Interviewer: The target is an alcohol dehydrogenase catalytic domain-containing protein from Oenococcus oeni: MKQVQVTAVGENSFVDVDQPQVGRQDVLIKIKANGICGSDTFYTSIGGIPPRQGHTPLGHEAAGIVADIGSDVDDVSIGDHVVINPMAAEDGIIGNGGVQGALSDYVNLINAKANRNFRIIPKNIPW

The starting design is a 64-residue minibinder: HTVTVDVPQPSEKPKVGDELRKIVERDDLDEAIIIINMPDERLRLRVIRRPNGEFRYFLEQLPQ

Backbone model:
């Protein structure tokens, strides 16, 4: 899959990365819409943030469609439309120092819970 | 712990990355703040070390 990363001072790029493996309690989101924030620009201007300077994943304001769910997940269904809460991510804040960025094809929500890691939104809302 | 970084030119922004690296390499800090002074804006970057070793970053624009 493609992921946007800070790859150097003042430079961000699409990078090919492995698609996430969906664990038993995880929710895989296919990203459909992103917001751009001043932090994305600032992190690019300084060459990324530790521990991922030179390969910092970007993007934290995102919405998408549930593409897959772990076998133990019972509070969301494949095909649901969701907004991601990047702050709740256990693998680091999404797009803000974590392993993942929302400017990517997919985001895997580890140990995901509705109204904590994501909110289900009506399917009739445009992207 | 609070560090102030003056960035009078855009070419000096990597100094913020250098200060961040110094902070995360210290194992005696759970939290630090970097104040970034630029000609047209001031930023506060808060860095928190979680018990699992993960770092969390909070970036806020401050009044000049």
């Amino acid at each position: 899959m493609k992921q946007v990363q800070v790859t150097a001072v003042g430079e961000n790029s699409f990078v090919d990365v492995d698609q996430p493996q969906v664990g038993r309690q995880d929710v895989l989101i296919k990203i459909k819409a992103n917001g751009i924030c001043g932090s994305d620009t600032f992190y690019t201007s300084i060459g990324g943030i530790p521990p991922r300077q030179g390969h910092t994943p970007l993007g934290h304001e995102a919405a998408g469609i549930v593409a897959d769910i772990g076998s133990d997940v019972d509070d969301v269904s494949i095909g649901d439309h969701v907004v991601i809460n990047p702050m709740a991510a256990e693998d680091g804040i999404i797009g803000n120092g974590g392993v993942q960025g929302a400017l990517s094809d997919y985001v895997n929500l580890i140990n995901a819970k509705a109204n904590r890691n994501f909110r289900i939104i009506p399917k009739n809302i445009p992207w | 712990h609070t560090v102030t970084v003056d960035v009078p030119q855009p070419s000096e922004k990597p100094k913020v990355g250098d200060e961040l690296r110094k902070i995360v390499e210290r194992d005696d800090l759970d939290e630090a703040i970097i104040i970034i002074n630029m000609p047209d804006e001031r930023l506060r970057l808060r860095v928190i070390r979680r018990p699992n070793g993960e770092f969390r970053y909070f970036l806020e624009q401050l009044p000049q």

How does it sit?

Designer: Every structure and binding effect here is computed, not measured. The binder's first helix lays Val16 against target Phe42 and Ile46, and Leu20 and Val24 against target Pro50. From its sheet, Ile36, Leu43 and Leu59 also meet target Phe42. On its fourth strand, Tyr57 lies between the target loops bearing Pro50 and Asn96, while Phe58 touches target Met87 and Ile93.

Interviewer: Does V24I/F58H tend to improve or spoil binding?

Designer: It tends to spoil predicted binding, so the parent sequence, our best so far, stays. The variant cannot be placed reliably. Histidine may suit the target's nonpolar Met87 and Ile93 less than phenylalanine does, or isoleucine may crowd its Pro50.

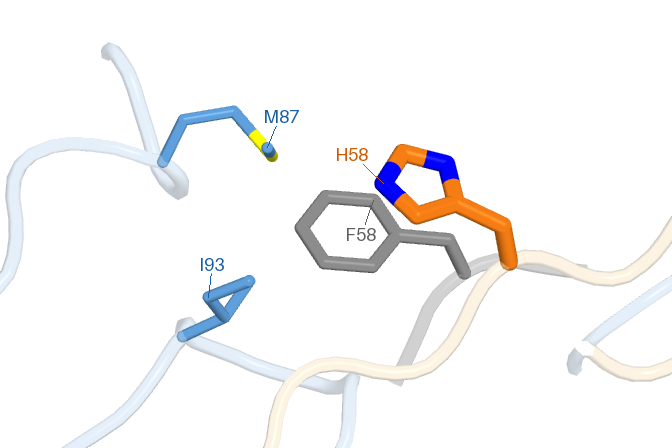
F58H beside target Met87 and Ile93, with the old side chain gray, the new one orange and target residues blue. In every panel, a dashed line is a polar contact in that particular model; the text counts only contacts that most of the models share.

Interviewer: Does V16Q/L43M/Y57H help or hurt?

Designer: It hurts in the prediction, with no dependable pose. Two nonpolar contacts with target Phe42 are altered, and the ring between the target loops shrinks. Added polarity could be responsible, but the mutations cannot be separated.

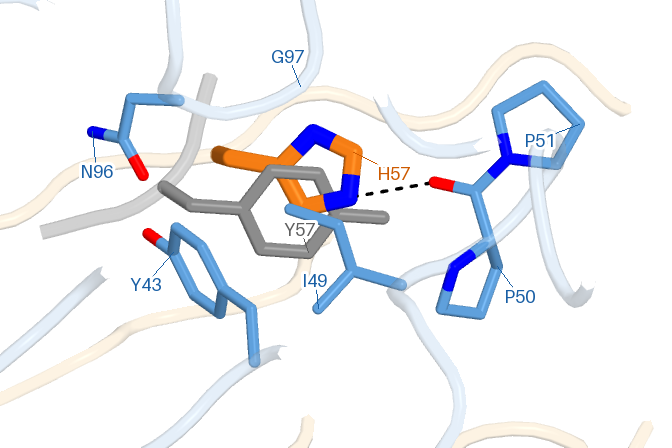
Y57H among target Ile49, Pro50, Asn96 and Gly97.

Interviewer: Does G17Q/R21T/R56D impair binding?

Designer: No, predicted binding improves greatly, and this becomes the parent sequence. On the binder's helix, Gly17 offers only a backbone hydrogen bond to target Gln53, whereas glutamine bonds to the target backbone at Ile46, Gly47 and Gly48. Binder Thr21 hydrogen-bonds to target Gln53, which arginine only grazes.

In the sheet, binder Asp56 still touches target Ile93 but gives up arginine's bonds to the target backbone at Met87 and Ala89. Binder Arg50 now bonds to that backbone at Ala89 and Glu90, while binder Glu54 leaves target Gly92. Satisfying exposed loop backbone plausibly helps, though no single mutation can take the credit.

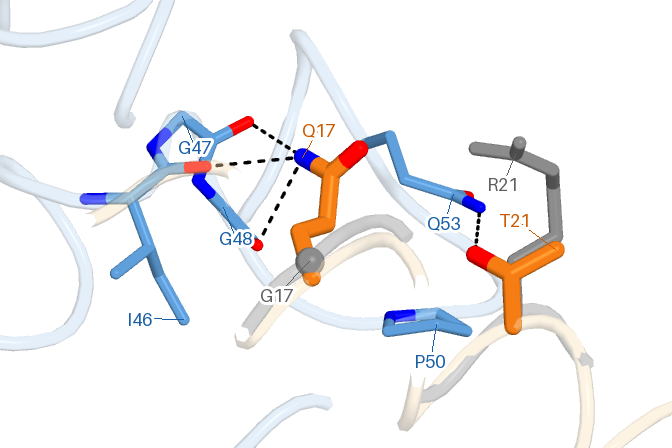
G17Q/R21T beside target Ile46, Gly47, Gly48 and Gln53.

Interviewer: Compared with that parent sequence, does L20F/Y57R improve binding?

Designer: No, modelled binding declines sharply, and no clear pose emerges. Both original residues contact target Pro50. Phenylalanine may be too bulky there, and flexible, charged arginine may replace a flat ring poorly.

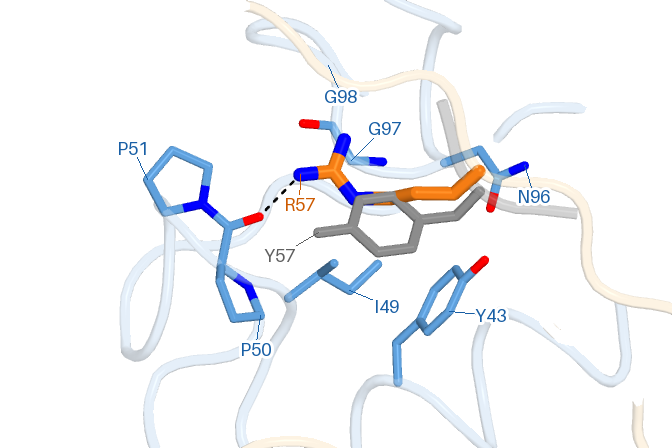
Y57R near target Ile49, Pro50 and Asn96.

Interviewer: What verdict would you give L43F/D56L?

Designer: Very unfavourable; expected binding drops steeply. Binder Leu43 rests on target Phe42, and binder Asp56 on target Ile93. Their replacements have no trustworthy placement, so the cause is unclear, but extra hydrophobic bulk is no automatic gain.

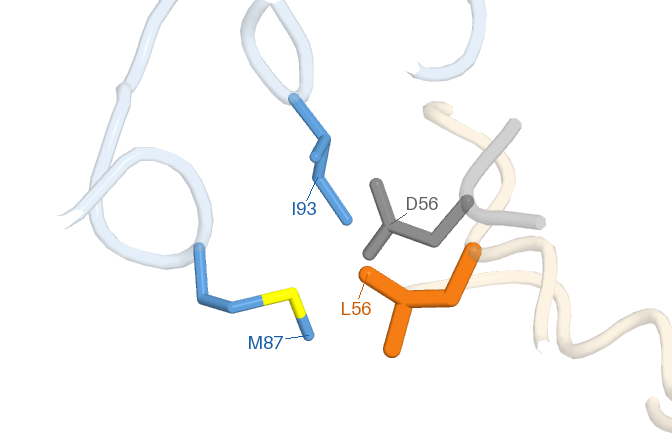
D56L beside target Met87 and Ile93.

Interviewer: Does K13L/T21R/R50Q gain or lose affinity?

Designer: It loses a great deal of predicted affinity. The new leucine reaches target Ile46, but hydrogen bonds to target Gln53, Ala89 and Glu90 disappear, as do the helix's contacts with target Val9 and Phe42. Those losses probably outweigh the added packing.

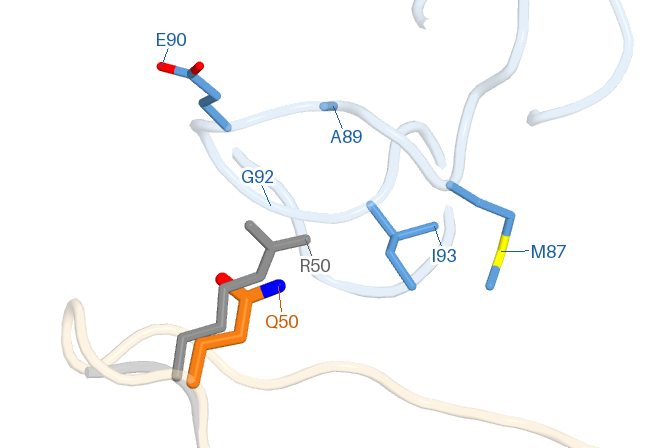
R50Q near target Ala89, Glu90 and Gly92.

Interviewer: Would I36L/Y57K improve binding or spoil it?

Designer: It is predicted to spoil it badly, leaving the pose unresolved. Lysine lacks the ring that lies against target Ile49 and Asn96, a likely cost, although the second strand's contact with target Phe42 is reshaped too.

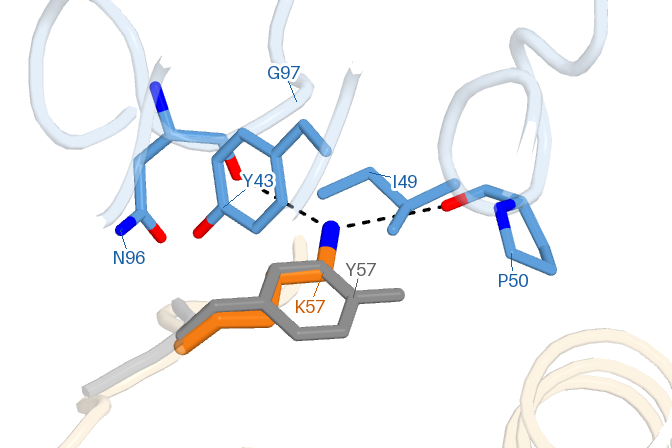
Y57K among target Ile49, Pro50 and Asn96.

Interviewer: Is L20A/T21V a help or a hindrance?

Designer: A severe hindrance, as modelled. Without a credible pose I can only infer why: alanine shortens the helix's reach toward target Pro50, and valine, though shaped like threonine, has no hydroxyl for target Gln53.

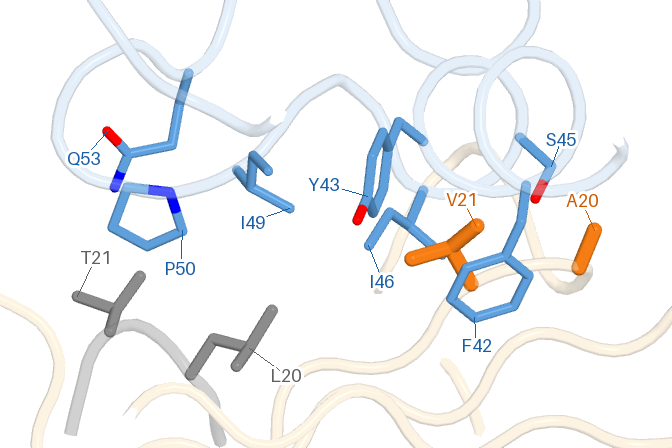
L20A/T21V laid onto the parent sequence's pose, near target Pro50 and Gln53.

Interviewer: Does L59A impair binding?

Designer: Yes, computed binding is impaired. This fourth-strand leucine nestles against target Ser39 and Phe42, while alanine makes no lasting contact. As the only mutation, it suggests that reaching this target helix matters.

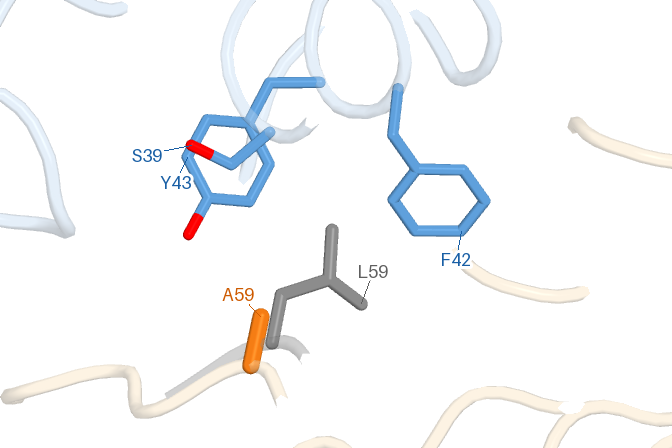
L59A beside target Ser39, Phe42 and Tyr43.

Interviewer: Does L20A/F58I/L59I bind better than the parent sequence?

Designer: No, predicted binding falls heavily, with no settled pose. The original residues cover target Pro50, Met87 and Ile93, and Ser39 and Phe42. Shortening or rebranching them may loosen all these patches at once.

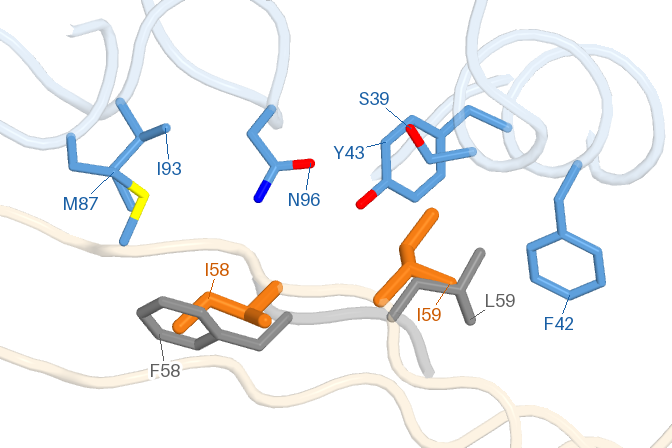
F58I/L59I laid onto the parent sequence's pose, near target Ser39, Phe42, Met87 and Ile93.

Interviewer: Your verdict on F55L?

Designer: Favourable; predicted binding goes up, and the mutation is kept. On the fourth strand, phenylalanine only brushes target Asn96, whereas leucine settles against target Pro50. The smaller side chain seems to fit better beside that proline ring.

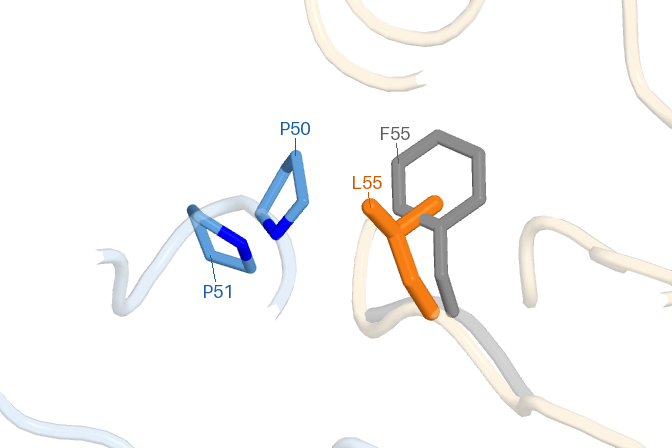
F55L beside target Pro50 and Pro51.

Interviewer: Is affinity gained or lost with V16I/L43V/L45Y?

Designer: Much of the computed affinity is lost, and the pose is uncertain. Binder Val16 and Leu43 both meet target Phe42, while binder Leu45 hardly reaches target Tyr43. Changing their sizes together may disrupt a close fit.

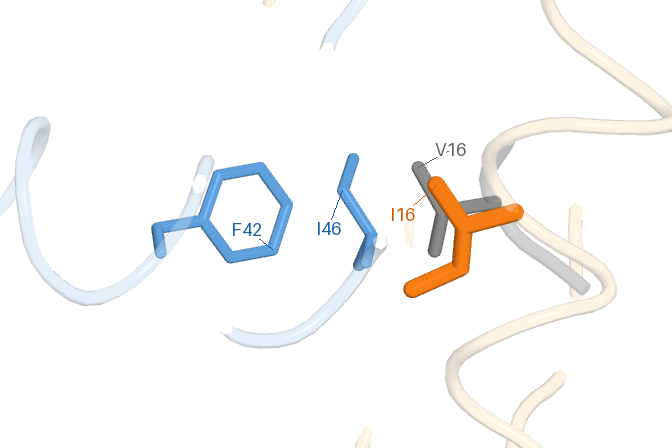
V16I beside target Phe42 and Ile46.

Interviewer: Does Y57G tend to improve things or spoil them?

Designer: It spoils predicted binding drastically, and no convincing pose remains. The tyrosine touches target Ile49, Pro50, Asn96 and Gly97, hydrogen-bonds to that proline's backbone, and pairs its own backbone with the asparagine's. Glycine removes the side chain and may loosen the strand. This lone mutation points to binder Tyr57 as an anchor.

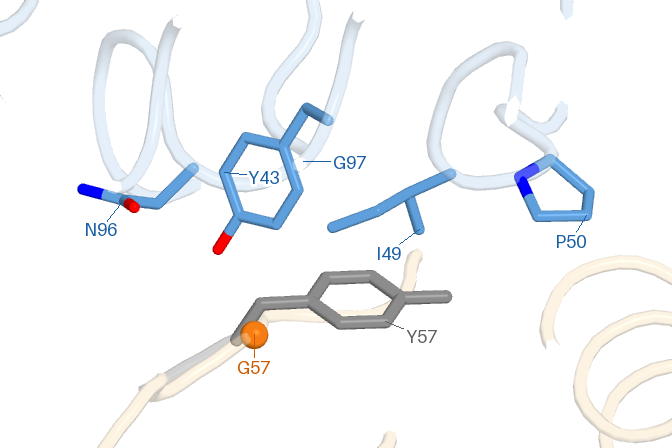
Y57G among target Ile49, Pro50, Asn96 and Gly97.

Interviewer: Does Q17I/L55V help or hurt?

Designer: It hurts modelled binding. Isoleucine lies against target Pro50 and Gln53 but cannot reproduce glutamine's hydrogen bonds, and valine falls short of snug contact with that proline. A new bond from binder Asp56 to the backbone of target Ile93 apparently does not compensate.

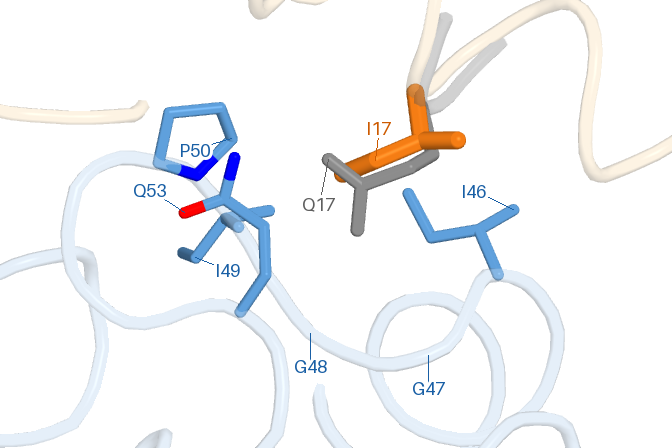
Q17I near target Ile46, Gly47, Gly48, Pro50 and Gln53.

Interviewer: Is binding impaired by R50W/L55I?

Designer: Yes, severely in the prediction, which offers no firm pose. Tryptophan probably cannot mimic the third-strand arginine's bonds to the target backbone at Ala89 and Glu90, and isoleucine may fit target Pro50 less well than leucine.

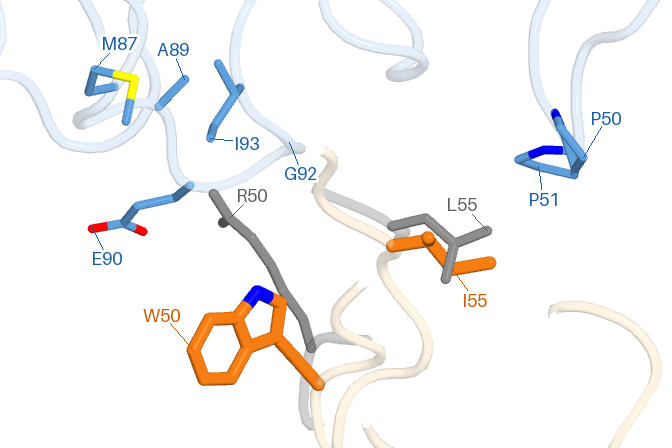
R50W/L55I with target Pro50, Ala89, Glu90 and Gly92.

Interviewer: Against the parent sequence, does K13R/E54L improve binding?

Designer: Yes, predicted binding improves, and both mutations carry forward. On the helix, arginine hydrogen-bonds to target Ser45, which lysine only skims. On the fourth strand, a salt bridge with target Arg52 gives way to leucine resting on target Asp91. Either mutation could drive the gain, which comes despite binder Arg50 easing off target Gly92 and binder Leu55 off target Pro50.

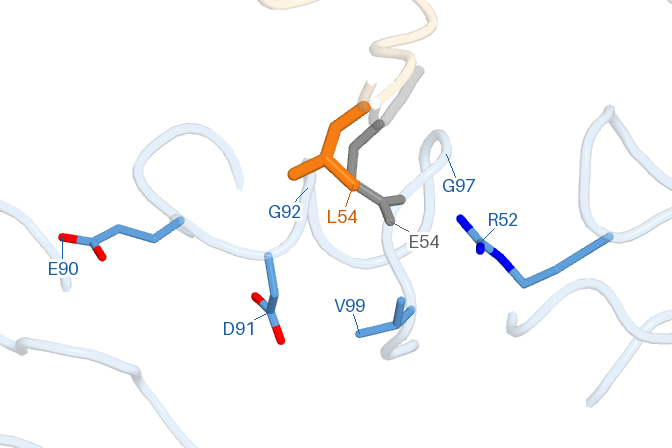
E54L near target Arg52, Asp91 and Gly92.

Interviewer: How would you judge R13L/L55Y?

Designer: Unfavourable; expected binding goes down. Leucine forfeits the hydrogen bond to target Ser45, and the helix also loses those to target Gly47 and Gln53, which may explain the decline. Tyrosine, like the leucine it replaces, only skirts the target loops.

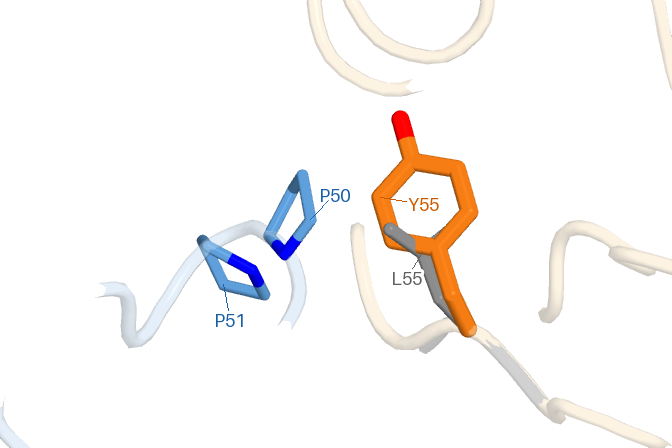
L55Y beside target Pro50 and Pro51.

Interviewer: Does E25A/Q61G gain or lose affinity?

Designer: Neither; predicted affinity is about the same, and the parent sequence stays. These positions, on the helix and fourth strand, make no sustained target contact before or after.

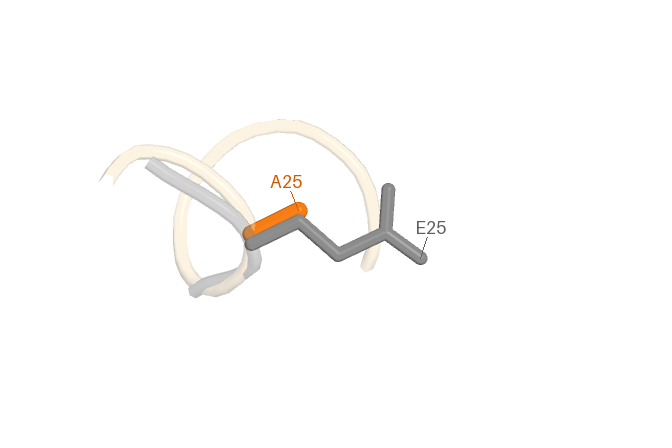
E25A, with no target residue close enough to be drawn.

Interviewer: Which design comes out best?

Designer: The one carrying K13R/G17Q/R21T/E54L/F55L/R56D. It has a confidently modelled interface and is predicted to bind far better than the start: HTVTVDVPQPSERPKVQDELTKIVERDDLDEAIIIINMPDERLRLRVIRRPNGLLDYFLEQLPQ

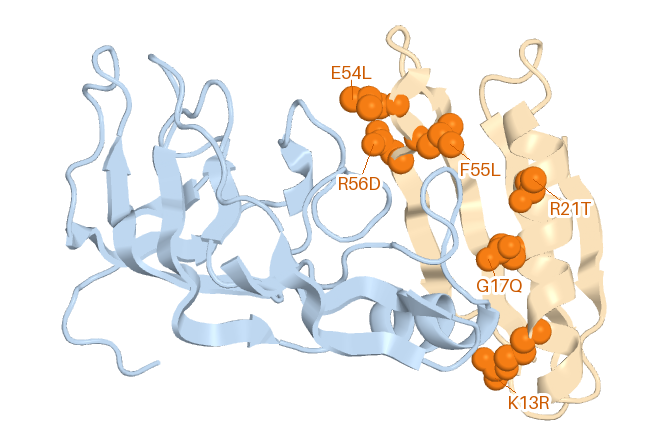
The final complex, with the target pale blue, the binder pale orange and side chains that differ from the start as orange spheres.

Interviewer: What does this target want from a binder?

Designer: The predictions favor a closely fitted nonpolar core edged with hydrogen bonds. Single mutations give the clearest support: binder Tyr57 between the target loops, binder Leu59 against target Ser39 and Phe42, and leucine over phenylalanine at binder position 55. Combined mutations suggest keeping the binder's Val16, Ile36 and Leu43 around target Phe42, its Leu20 and Val24 on target Pro50, and its Phe58 on target Met87 and Ile93.

Around that core, they favor hydrogen-bonding side chains: binder Gln17 and Arg50 for the target's loop backbone, binder Thr21 for target Gln53, and binder Arg13, which arrives together with Leu54, for target Ser45. They argue against replacing the tyrosine, shrinking or reshaping the core, and trading those hydrogen bonds for hydrophobic bulk.